The starting design was a 122-residue nanobody modelled against a barstar (barnase inhibitor) domain-containing protein, which it met with all three CDRs and part of its framework.

Starting design: DVQLVESGGGLVQPGGSLRLSCAASGFTFSSYKMGWFRQAPGKEREFIGAIKPDDGDTWYAYSEKGRFTISRDNSKNTLYLQMNSLRPEDTAVYYCAAKRIISGSLSPYQYWGQGTLVTVSS

Target: MTVTRPERPTYVLDGRGITDRAAFYTALGAALNGPGGYYGSNLDALADCLHGGFGPAPPFTLLWKDADTARRHLTGTVFLGERQVGYFDAILVTLRTEGVAVELR

Backbone model:
Amino acid sequence: MTVTRPERPTYVLDGRGITDRAAFYTALGAALNGPGGYYGSNLDALADCLHGGFGPAPPFTLLWKDADTARRHLTGTVFLGERQVGYFDAILVTLRTEGVAVELR
Amino acid sequence: DVQLVESGGGLVQPGGSLRLSCAASGFTFSSYKMGWFRQAPGKEREFIGAIKPDDGDTWYAYSEKGRFTISRDNSKNTLYLQMNSLRPEDTAVYYCAAKRIISGSLSPYQYWGQGTLVTVSS
């Protein structure tokens, strides 16, 4: 009998229509918890969600289709530590730091 | 020296209410996200919810939605957890924790209290 490690689940994030921060969280919540689902409403809430109690917890893969829409539209900066970074990049850093494999398409 | 000290725990009957406090010192309280956690006997510590500095935005784990309210008073460096409709499964040690908002998602909760025991029993 062979004991295998659980496979990492994959969730599909539809990037079409992610043209502002609220749209990102709406789409993410739908991808992870079904339509109308919640998975954060800001980066600090997202970080807490990634620690469990809000549905899927890392490790998992997020397949982000049409990610360029968000890259172009999620403007403005936030601080991550001492660095000021664009919001799209801040999402990626937050997800990847907490154990999400993010695949941009 | 950073300190977080929880208080307000005790024995309460099912259906009752309890308000926990977390007194903070040794850091700029208004710059920190504050969170509440709990650990029941024999279980892993679980997240309850958190509150941002300044705007007071809050978020709660699904299991706690609707019964618990987090608030803070920056003038008193104090974090609160109002717990209503308590059930025996809410029996746990409750901890407050602080995370610097500037650090964002890159750091864990940095400071932790020693906990206050809440027992919900008939």

Residues are numbered sequentially along each chain, not by an antibody scheme. All structures and binding outcomes here were predicted by computation, and none was measured.

The binder gathered around two acidic residues in a target helix, D44 and D48. K33 of CDR1 formed a salt bridge with D48, while W59 of CDR2 and Y109 of CDR3 hydrogen-bonded to it. The framework residues F47 and Y62 rested against F54 in a target loop. Elsewhere, CDR3 reached target G81, T94 and T97.

The first mutant was Y109T, replacing the tyrosine that lay against target D48 and hydrogen-bonded to it. It ranked far lower than the starting design, and no reliable pose emerged. Threonine keeps a hydroxyl, but is probably too short to deliver it to the carboxylate and has no ring to cover it.

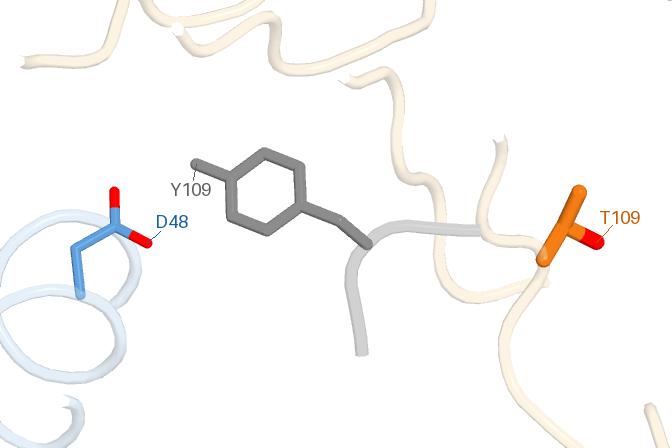
Y109T is laid onto the earlier pose beside target D48, with the old side chain gray, the new one orange and the target residue blue. These views use one predicted model apiece and draw its polar contacts as dashes; the text counts only contacts that most of the models share.

D57P replaced a CDR2 aspartate that hydrogen-bonded to target N42. The mutant was a poorer predicted binder than the start and could not be placed with confidence. Proline has no polar side chain to offer this target loop, and its ring may also have constrained the CDR2 backbone.

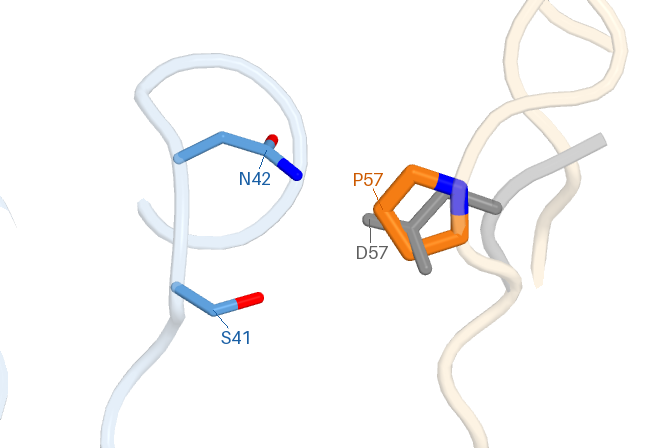
D57P is overlaid on the earlier pose near target S41 and N42.

K99Y/L106R changed two CDR3 residues: K99 grazed target A47, and L106 leaned on target T97. The modelled interaction became much weaker than that of the start, with no dependable pose. A bulky ring at 99 or a long, charged chain at 106 could have disturbed the loop, but their effects were not separated.

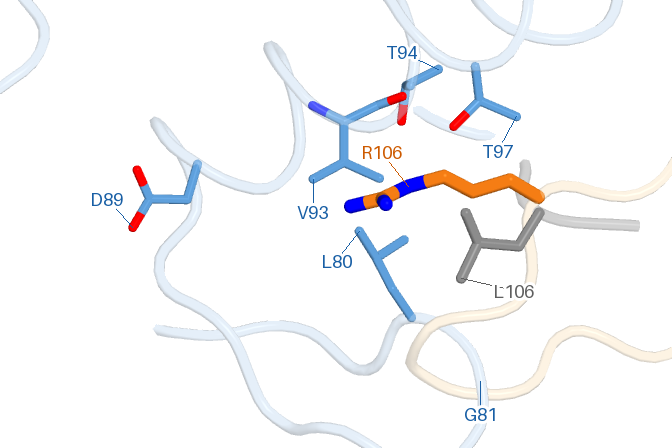
L106R is overlaid on the earlier pose near target V93, T94 and T97.

In K33R/K52N, two lysines were exchanged. Besides pairing with target D48, K33 lay against D44 and hydrogen-bonded to its backbone, whereas K52 of CDR2 only brushed target N42 and D44. This mutant ranked far below the start, and its placement was uncertain. Arginine preserves the charge, but its broad tip may have fitted poorly. Losing the charge at 52 could also have mattered.

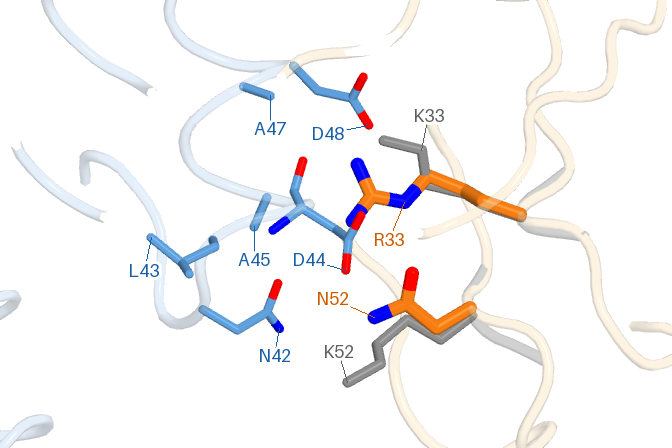
K33R/K52N is overlaid on the earlier pose around target N42, D44 and D48.

K52M/I102Y replaced the same lightly engaged K52, along with a CDR3 isoleucine whose backbone hydrogen-bonded to that of target G81. It ranked higher than the start and became the best design so far. M52 packed against target D44, and Y102 lay on target F79 while its backbone hydrogen-bonded to D44. Binder W59 also gained packing with target F54. Fuller nonpolar contact was a plausible cause, though neither substitution could be credited alone. Both were carried forward.

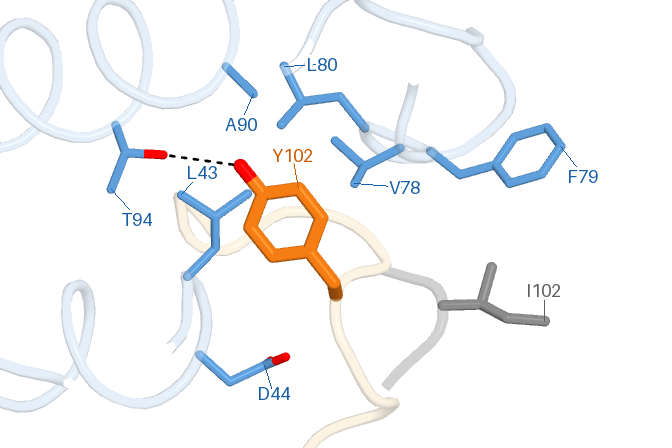
I102Y is shown near target D44, F79 and L80, with the old binder laid onto the new pose.

I101V trimmed a CDR3 residue that by then only skimmed target D44. The ranking was essentially unchanged from the best design so far, and the substitution was not kept. Valine made the same faint contact, suggesting that isoleucine's extra carbon did little.

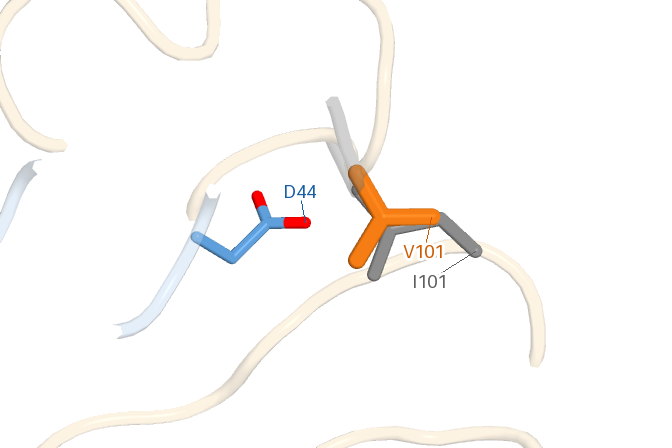
I101V is shown beside target D44.

K33R/Y102I altered the lysine that now formed salt bridges with both target D44 and D48, and the tyrosine resting on target F79. The result was a much poorer predicted binder than the best design so far, without a trustworthy pose. Isoleucine at 102 had allowed a defined pose at the start, so suspicion fell on K33R, although it was never tested alone.

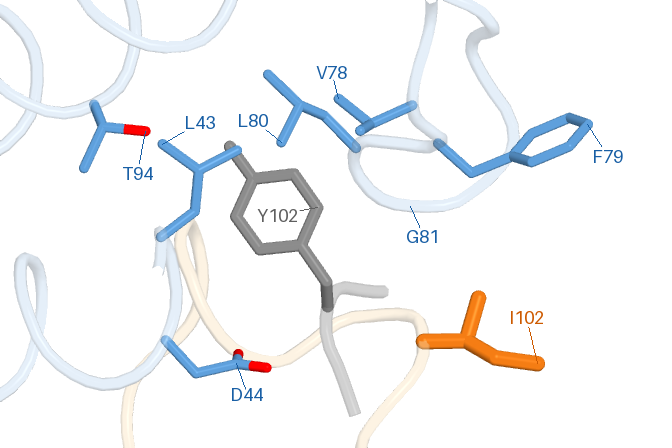
Y102I is shown near target D44, F79 and G81.

W59Y changed the CDR2 tryptophan that spread across target Y38, D44, A45, D48 and F54 and hydrogen-bonded to D48. The modelled interaction weakened sharply, and no clear binding arrangement remained. Although tyrosine is also an aromatic hydrogen-bond donor, its smaller ring probably could not cover the same surface while aiming its donor at D48.

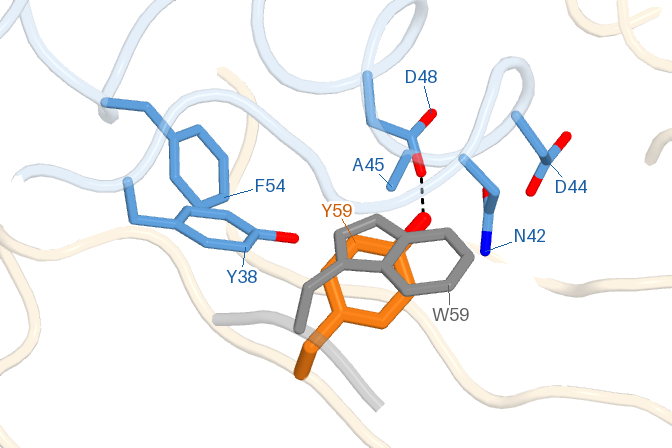
W59Y is shown among target Y38, D44, A45, D48 and F54.

D57S/S105E replaced D57, then in marginal contact with target S41 and N42, and the CDR3 serine that sat against target T94. It ranked far lower than the best design so far, and its contacts could not be read reliably. Glutamate may have been too large for the serine's place, or unwelcome near an acidic surface, but D57S could have shared the blame.

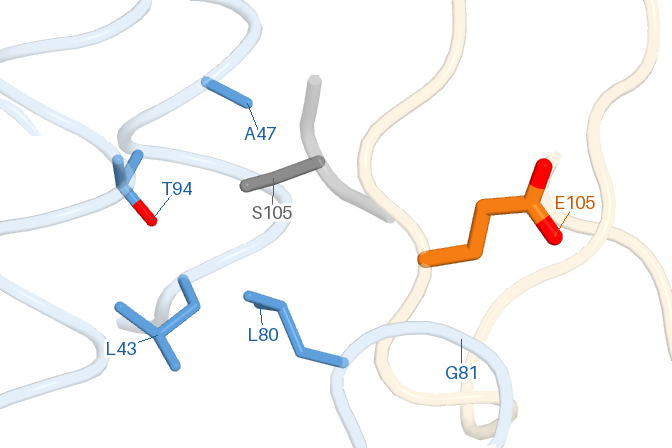
S105E is overlaid on the earlier pose near target A47, L80 and T94.

G104M added a side chain at a CDR3 position with no consistent target contact. The mutant was a better predicted binder, making K52M/I102Y/G104M the best design so far. M104 settled against target L80 and G81, while binder I101 gained packing with target D44 and binder P108 with target H51. The flexible, nonpolar methionine suited the leucine in this target loop, and replacing glycine may also have steadied CDR3.

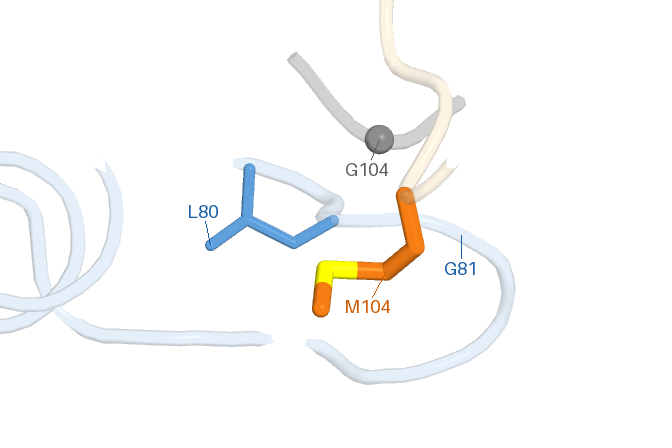
G104M is shown beside target L80 and G81.

Y102D replaced a tyrosine whose steady contact in this design was a backbone hydrogen bond with target G81. The mutant fell far below the best design so far. D102 scarcely reached G81, and the packing of binder I101 and P108 was lost. A backbone bond needs no particular side chain, so the ring may have helped position the loop. Repulsion between the new aspartate and target D44 was another possibility.

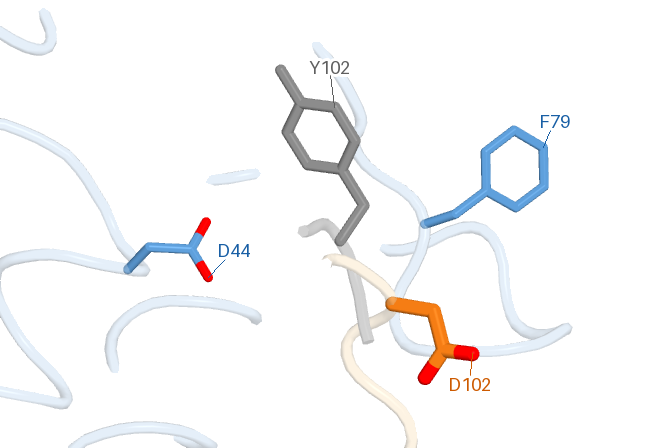
Y102D is shown near target D44 and F79.

K99L/Y102V changed that same tyrosine together with K99, which had no lasting contact with the target. The modelled interaction was far weaker, and the binder had no well-defined position. Valine may have been too small to stand in for the ring. K99 might also have supported the loop or complemented the target's charge without touching it.

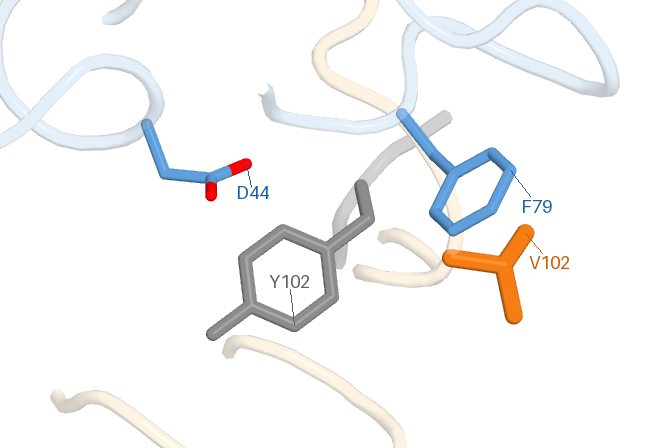
Y102V is overlaid on the earlier pose near target D44 and F79.

D57S/Y102V combined that valine substitution with a change to D57, which now hydrogen-bonded to target S41. It ranked lower than the best design so far. S57 made no stable contact, V102 only brushed target F79 and lacked the bond to target G81, and binder P108 lost its packing on target H51. Either substitution could have contributed. The milder drop than with K99L/Y102V hinted that K99L had carried a cost of its own.

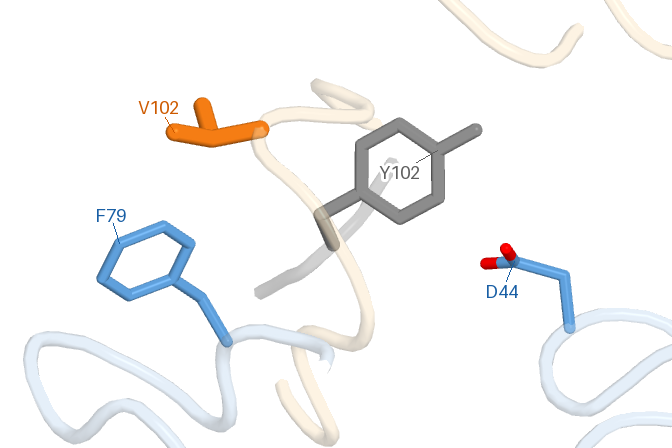
Y102V is shown with target D44 and F79.

D57R/Y109N replaced two hydrogen-bonding residues, the partners of target S41 and D48 respectively. This was a far poorer predicted binder than the best design so far, with no convincing pose. Asparagine, like threonine before it, probably lacked the reach and flat surface of Y109. The part played by arginine remained unknown.

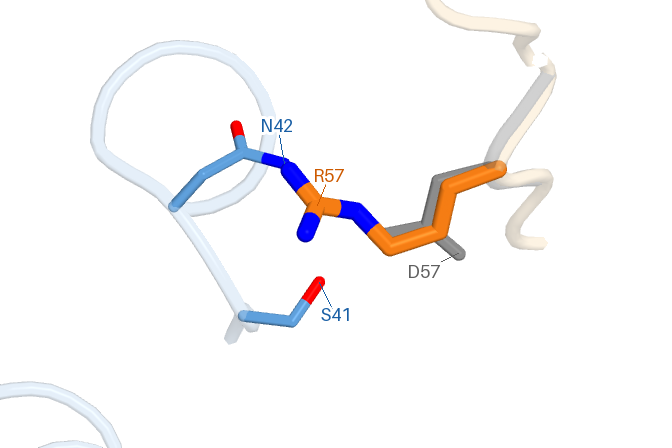
D57R is overlaid on the earlier pose beside target S41 and N42.

I101V/L106H changed the CDR3 residues packed against target D44 and T97 respectively. The modelled interaction grew stronger, and both substitutions joined the best design so far. V101 kept the packing on D44, while H106 lightly touched target H51, T97 and E98. Since I101V had been neutral in an earlier background, histidine was the likelier contributor, perhaps suiting these polar neighbours. Such faint contacts did not really explain the gain.

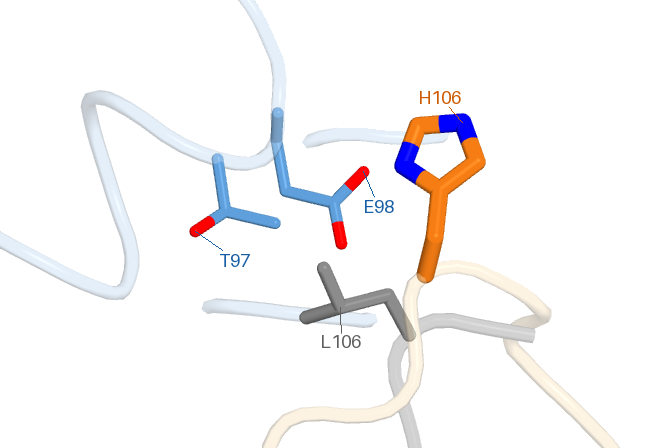
L106H is shown beside target T97 and E98.

V101G/H106L removed the valine side chain lying on target D44 and returned the loosely engaged histidine to leucine. It ranked far lower than the best design so far. G101 barely met D44, and L106 grazed target V93 and T97. Binder K33 gained a salt bridge with D44, but the hydrogen bonds from binder D57 to target S41 and from binder Y102 to target G81 disappeared. Leucine had been tolerated at 106 before, so a loosening of CDR3 by glycine seemed a likely part of the loss.

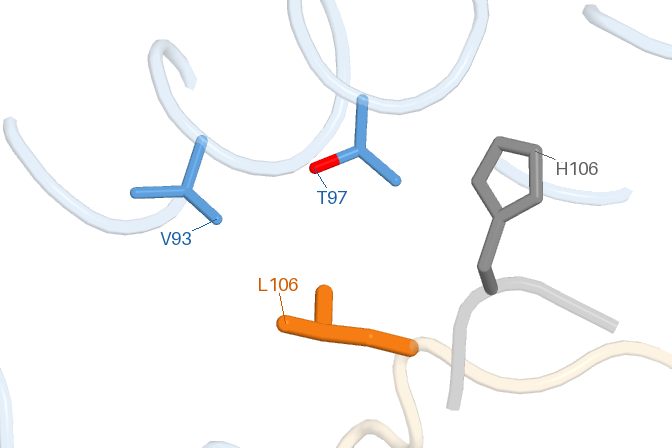
H106L is shown near target V93 and T97, with the old binder laid onto the new pose.

D57S/S103K replaced the aspartate bonded to target S41 and a CDR3 serine in glancing contact with target G81. The mutant was a poorer predicted binder than the best design so far. S57 only skimmed target N42, and K103 made little contact with target F79 and G81. A hydrogen bond seemed to have been given up for little return, though the two effects were not separated.

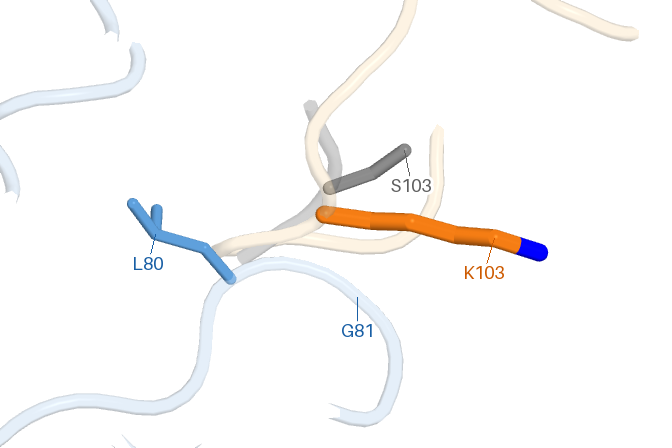
S103K is shown beside target L80 and G81.

The best design overall was K52M/I101V/I102Y/G104M/L106H. It ranked far higher than the start, and its interface was predicted with confidence.

Final design: DVQLVESGGGLVQPGGSLRLSCAASGFTFSSYKMGWFRQAPGKEREFIGAIMPDDGDTWYAYSEKGRFTISRDNSKNTLYLQMNSLRPEDTAVYYCAAKRVYSMSHSPYQYWGQGTLVTVSS

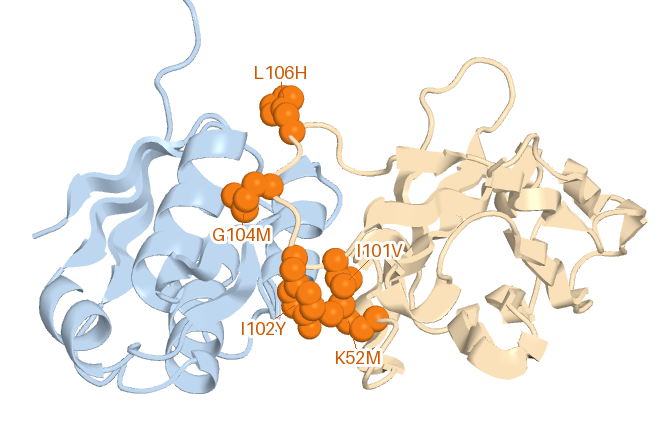
The final complex is shown with the target pale blue, the binder pale orange and the side chains that differ from the start as orange spheres.

The predictions favored a binder that surrounded target D44 and D48 with a lysine at 33 for charge pairing, and with a tryptophan at 59 and a tyrosine at 109 for combined packing and hydrogen bonding. Single substitutions supported the need for both rings, while the evidence for K33 came from its contacts and from paired changes. Binder F47 and Y62 covered target F54, but were never varied.

Around that core, the favored binder had a methionine at 104 against target L80, a branched nonpolar residue at 101 against target D44, a tyrosine at 102 with its backbone bonded to target D44 and G81, and an aspartate at 57 bonded to target S41. Binder M52, which ended up against target N42, and H106 each arrived in a favorable pair, so their own contributions were less certain. The predictions disfavored smaller side chains at binder 59 and 109, aspartate at 102 and proline at 57. On the weaker evidence of paired substitutions, they also argued against arginine at 33, replacing K99, glycine at 101, valine at 102 and glutamate at 105.